User: How can a small helical binder grip a site that mixes exposed loop backbone, positive charges and scattered greasy side chains? The target is a MobA-like NTP transferase domain-containing protein from a Bacteroidota bacterium.

Target: MKITCSVIILAAGNSARMGQIKFTLRMKDGKTFLEHIIEQFSEFGCKEIVVVVNRNGYSFLEQHSFRFNNNVHIIVNEHPEYGRFYSLKQGLPGVSGGQFVFIHNADNPFVEKSVLEDLYAAREEAAIIKPVHKGKGGHPVLIADKIRSAILAVTENDIRLDDFLRKYAQKKITTGSEKIHVNVNTKEDLRKLDLFSND

Starting binder, 88 residues: SKIEKLIKEIFTEKFGKELKKEFGKEGEENLKYQGEIVRDAVEEGDKINAENAAVLLEQLIENLKDKPQFKDKVEKLKELLEEVKKLI

Reply: It must cover nonpolar surface while giving buried polar groups partners. Its helices 2 to 4 face the target's loop around R17 to R26 and the patch from T186 to L190. Every structure and binding verdict here comes from computation, not experiment.

User: How does the binder mutation Q59->M compare with the start?

Reply: It is predicted to underperform. Both side chains, on helix 4, touch target Q20 and I21, but methionine loses glutamine's hydrogen bond to the I21 backbone, the likely cost. Each variant builds on the best design so far, still the start.

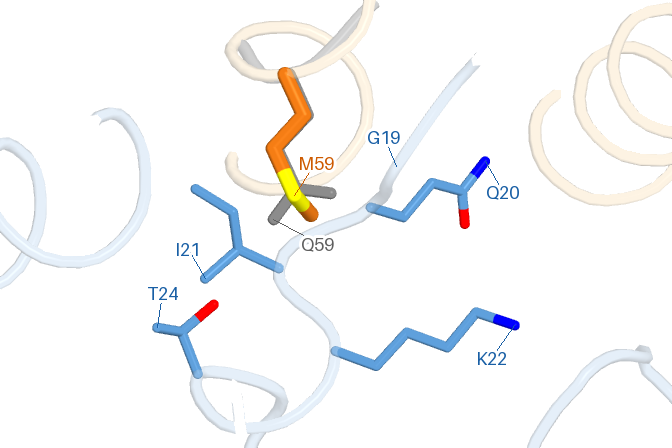
Q59->M near target Q20 and I21, with the old side chain gray, the new orange and the target blue. These views use one predicted model apiece and draw its polar contacts as dashes; a bond that most other predictions lack is treated as absent in the text.

User: Is binding preserved, improved or reduced by E26->D with L56->E?

Reply: Reduced, in the prediction, with no reliable placement. E26 on helix 3 originally pairs with target R17, and L56 on helix 4 rests against target L25. A shorter reach or a charge beside leucine could each be responsible.

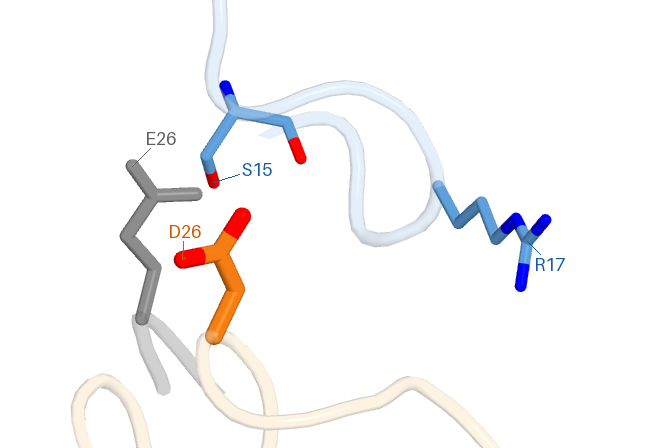
E26->D near target S15 and R17.

User: Suppose N30->Q is introduced. Does binding drop?

Reply: No, it is predicted to stay level. The longer amide on helix 3 trades target Q20 for M18, apparently an even exchange. N30 stays.

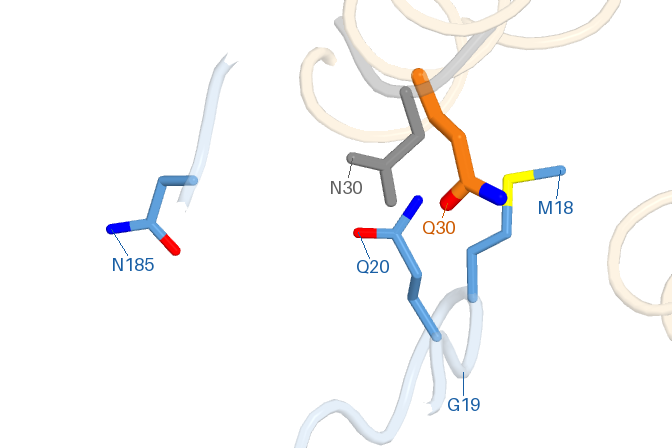
N30->Q near target M18 and Q20.

User: How does E51->A with N52->L fare?

Reply: It probably binds less well, and its modelled position is uncertain. The pair removes helix 4's grip on target R26: a salt bridge from E51 and a backbone hydrogen bond from N52. Neither nonpolar replacement can supply these.

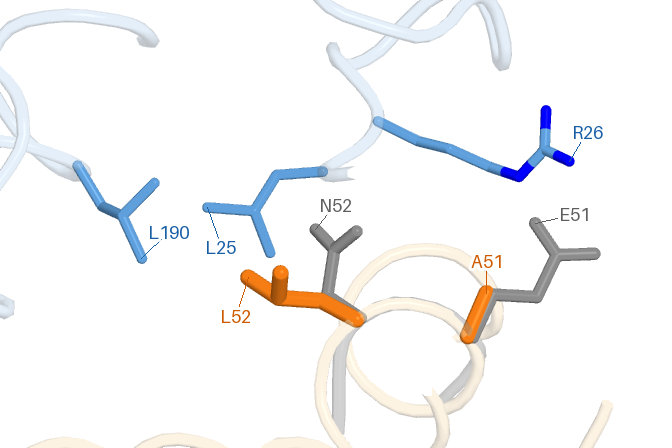
E51->A and N52->L near target L25 and R26, with the variant overlaid on the earlier pose.

User: What happens to binding with E51->W and N63->H?

Reply: It is predicted to improve. W51 gives up the salt bridge but lies against target R26, F60 and H64 and hydrogen-bonds to the T24 backbone. H63, also on helix 4, keeps target M18 and adds a bond to the G19 backbone. Both rings combine broad surface with polar nitrogen, and either may help. Both carry forward.

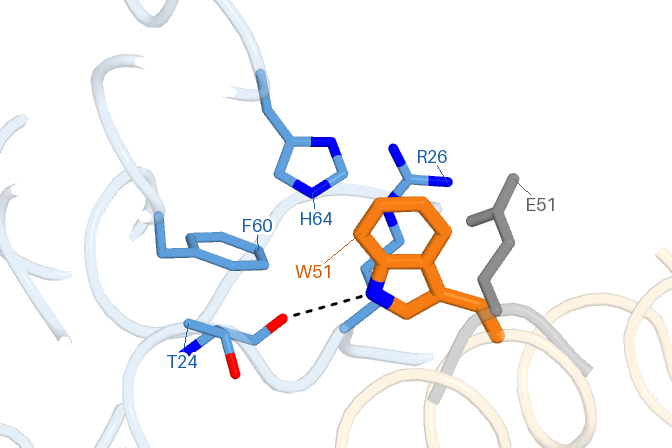
E51->W among target T24, R26, F60 and H64.

User: Would F23->M lower binding?

Reply: Yes, a drop is predicted. F23 on helix 2 covers target R17 and M18, whereas flexible methionine finds no lasting contact. Binder H63 also loses its bond to target G19.

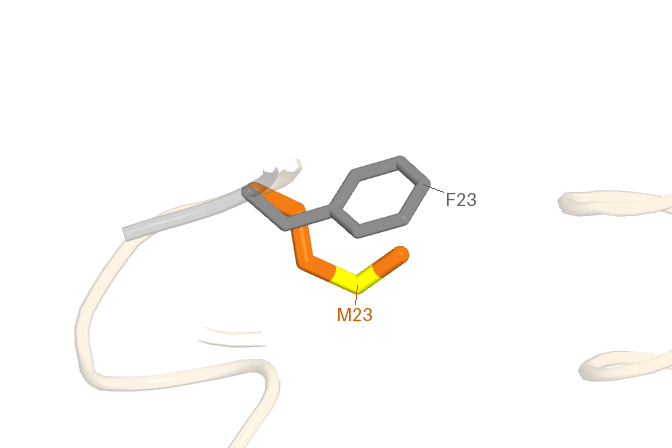
F23->M, with the old binder overlaid on the new pose and no target residue close enough to draw.

User: How does Y33->M compare with the best design so far?

Reply: It probably outperforms it. Tyrosine on helix 3 touches target T186, K187 and L190, while methionine settles against N185 and T186. A slimmer, flexible chain may fit better here. M33 is kept.

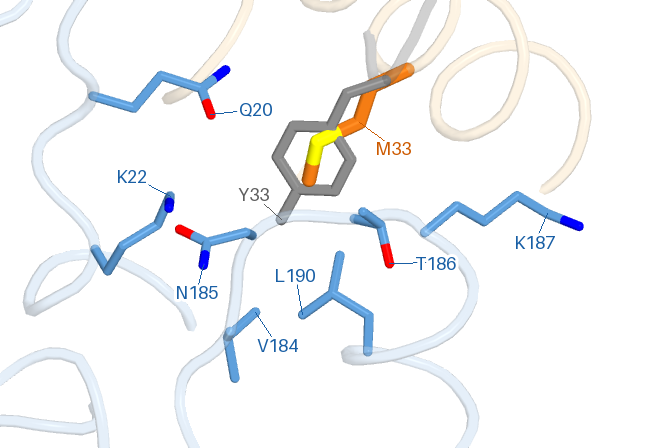
Y33->M near target N185, T186, K187 and L190.

User: What does G27->L with E62->Q do to binding?

Reply: Predicted binding is greatly reduced. Before and after, position 27 on helix 3 only grazes target M18, and 62 on helix 4 grazes N56. Elsewhere, binder W51 loses target F60 and H63 loses its G19 bond, suggesting a shifted fit.

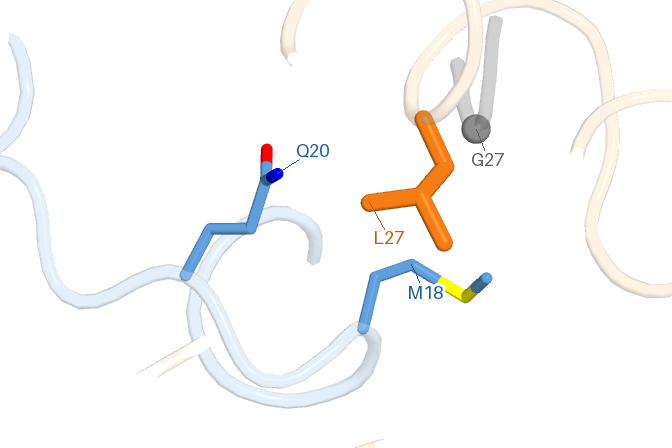
G27->L near target M18 and Q20, with the old binder overlaid on the new pose.

User: Assume K14->E and H63->E. Does binding fall?

Reply: Yes, it is predicted to fall sharply. Position 14 on helix 2 stays clear of the target. E63 loses histidine's snug contact with target M18 and its G19 bond, making it the likelier culprit, though the mutations are not separated.

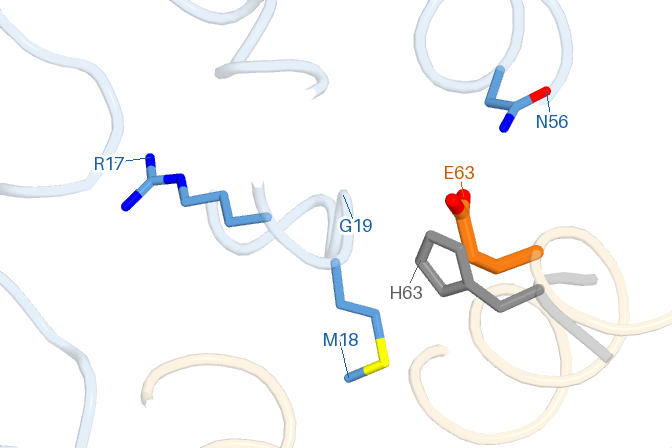
H63->E near target M18, G19 and N56.

User: How does Q59->E measure up?

Reply: It probably underperforms. Glutamate hydrogen-bonds to the backbone of target G19 and Q20 as well as I21, but binder N30 and H63 lose their bonds to M18 and G19. The new bonds may not repay those losses and the cost of burying charge.

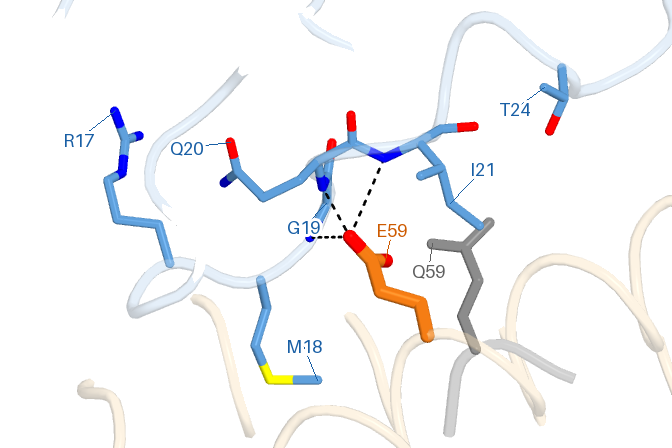
Q59->E beside target G19, Q20 and I21.

User: Is binding preserved with F23->V and W51->F?

Reply: No, a large reduction is predicted. V23 still touches target R17 and M18. F51 keeps R26 but loses F60, H64 and the T24 bond, consistent with a smaller ring lacking an NH. Valine may share the blame.

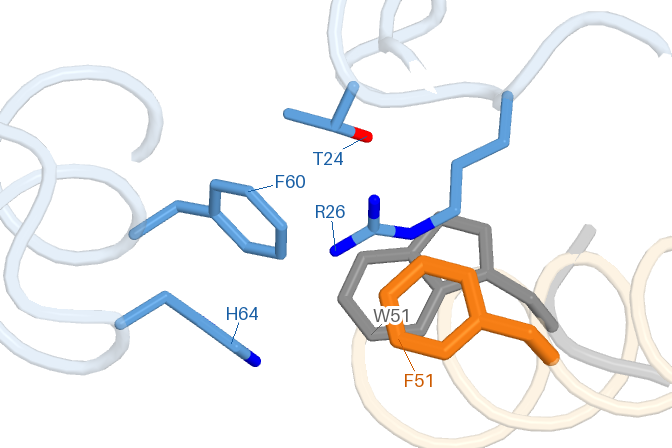
W51->F among target T24, R26, F60 and H64.

User: Would E26->P with I37->M weaken binding?

Reply: No, it is predicted to rise. By now E26 only brushes the target loop, as does proline. M37 on helix 3 keeps target L190 and adds K187, plausibly by reaching along lysine's nonpolar stem. Both are adopted, with the credit undivided.

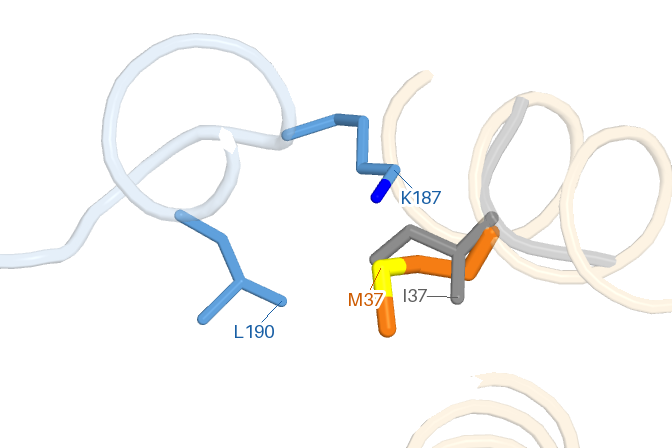
I37->M beside target K187 and L190.

User: How does G24->D compare?

Reply: It probably does far worse. Glycine in this binder loop makes no lasting target contact, and aspartate gains a salt bridge to target R17. However, binder N30 loses its bond to target M18. The loop may need glycine's backbone freedom.

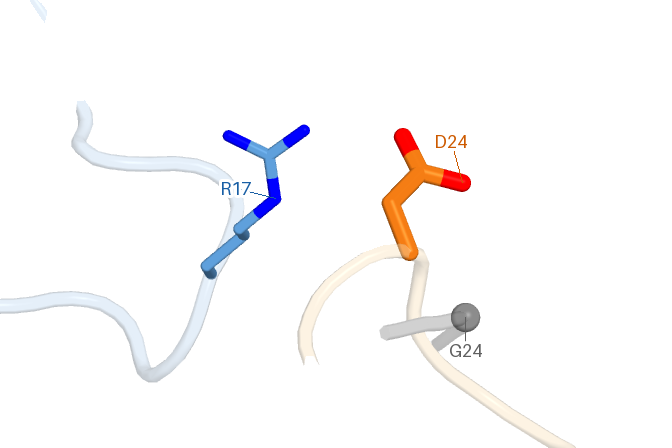
G24->D beside target R17.

User: On this updated binder, what does F23->M do?

Reply: It greatly reduces predicted binding. Methionine retains phenylalanine's contact with target M18, but binder N30 slips off M18 and H63 again loses its G19 bond. The ring may help seat this target loop.

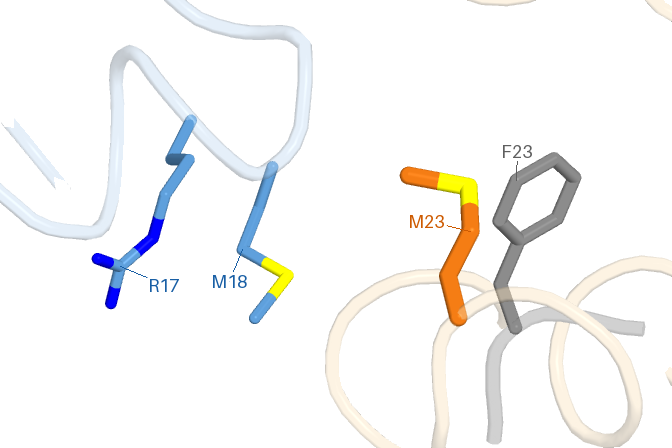
F23->M near target R17 and M18.

User: Suppose Q59->R and E62->L. Is a drop expected?

Reply: Yes, a steep one, with no dependable docking. Q59 bonds to the backbone of target I21, while E62 only skims N56. Arginine may be too bulky for that niche, though leucine's share is unknown.

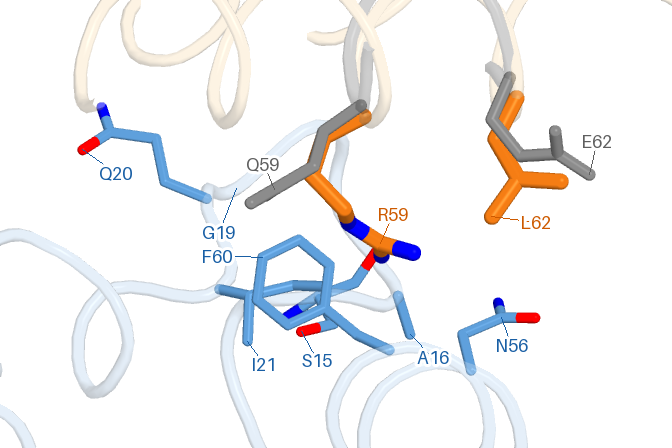
Q59->R and E62->L near target Q20, I21 and N56.

User: How does E22->Q with N52->D perform?

Reply: It probably falls far short, and its placement is unresolved. E22 on helix 2 is marginal to target R17, whereas N52 touches L25 and bonds to the R26 backbone. Aspartate lacks the amide's hydrogen-bond donor and adds charge, a plausible but unisolated cause.

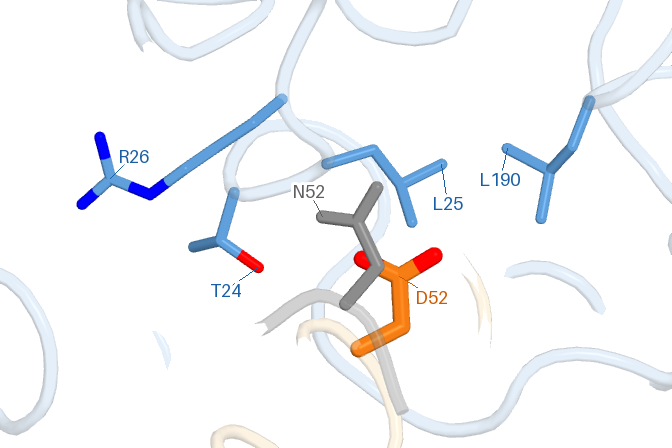
N52->D near target L25 and R26.

User: Is binding preserved, improved or reduced by F23->L?

Reply: Strongly reduced, as modelled. Leucine scarcely reaches target M18, which phenylalanine covers, and binder N30 loses its bond to M18. Greasiness alone seems insufficient here.

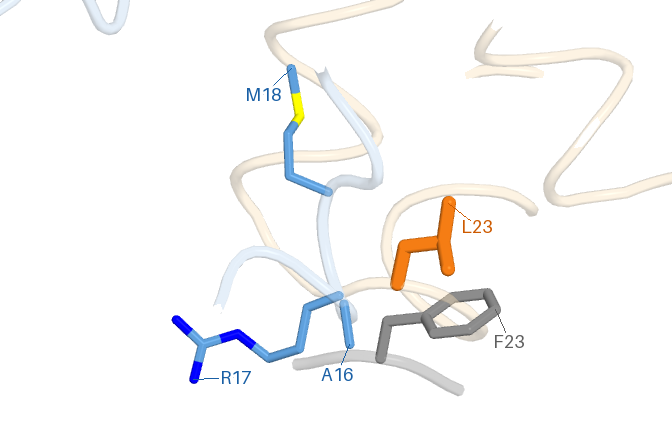
F23->L near target R17 and M18.

User: Assume D40->E and L56->V. Does binding drop?

Reply: Yes, a large drop is predicted. E40 on helix 3 keeps aspartate's salt bridges to target K187 and R191. The shorter V56 keeps Q20 but loses L25, and binder W51 loses its T24 bond. That points toward valine without proving it.

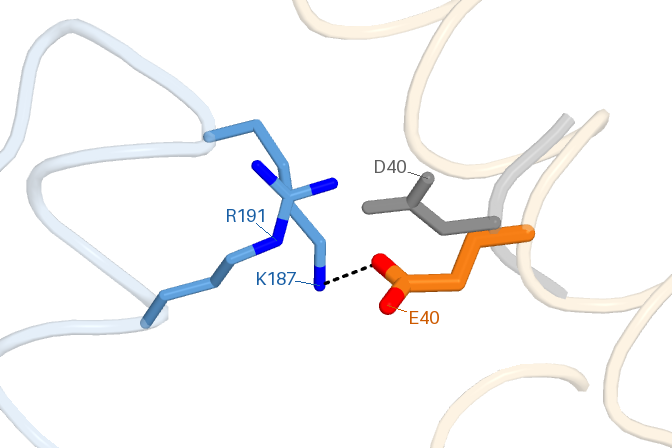
D40->E beside target K187 and R191.

User: Which design comes out best, and what does this target want?

Reply: The best carries E26->P, Y33->M, I37->M, E51->W and N63->H. It is predicted to bind far better than the start, with a confidently modelled interface.

Final binder: SKIEKLIKEIFTEKFGKELKKEFGKPGEENLKMQGEMVRDAVEEGDKINAWNAAVLLEQLIEHLKDKPQFKDKVEKLKELLEEVKKLI

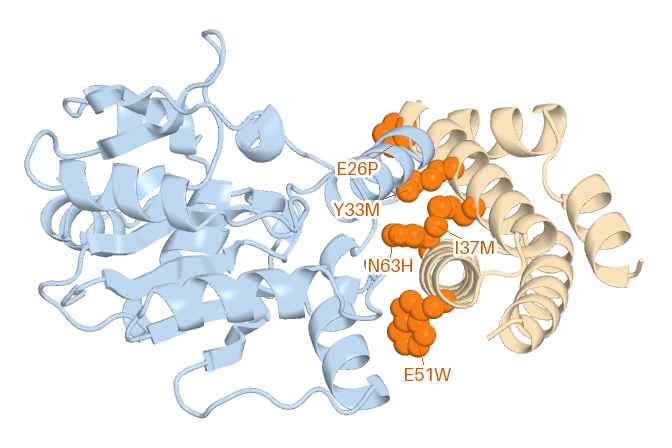
The final complex, with the target pale blue, the binder pale orange and the changed side chains as orange spheres.

The predictions favor binder side chains that hydrogen-bond to exposed target backbone: neutral amides at N30, N52 and Q59 for M18, R26 and I21, and nitrogen-bearing rings at W51 and H63 for T24 and G19. Around these, they favor aromatic F23 against target M18, L56 reaching L25, and flexible M33 and M37 along the N185 to L190 patch. Acidic D40 pairs with target K187 and R191. Support for individual residues is strongest at 23, 33 and 59, which are each mutated alone.

The predictions disfavor nonaromatic replacements for F23, aspartate at G24 and methionine or glutamate at Q59. From paired mutations, they also caution against shrinking W51 or L56 and placing acids at 52, 56 or 63. Although the site is rich in positive charge, a new salt bridge or hydrogen bond need not help when existing backbone bonds are lost.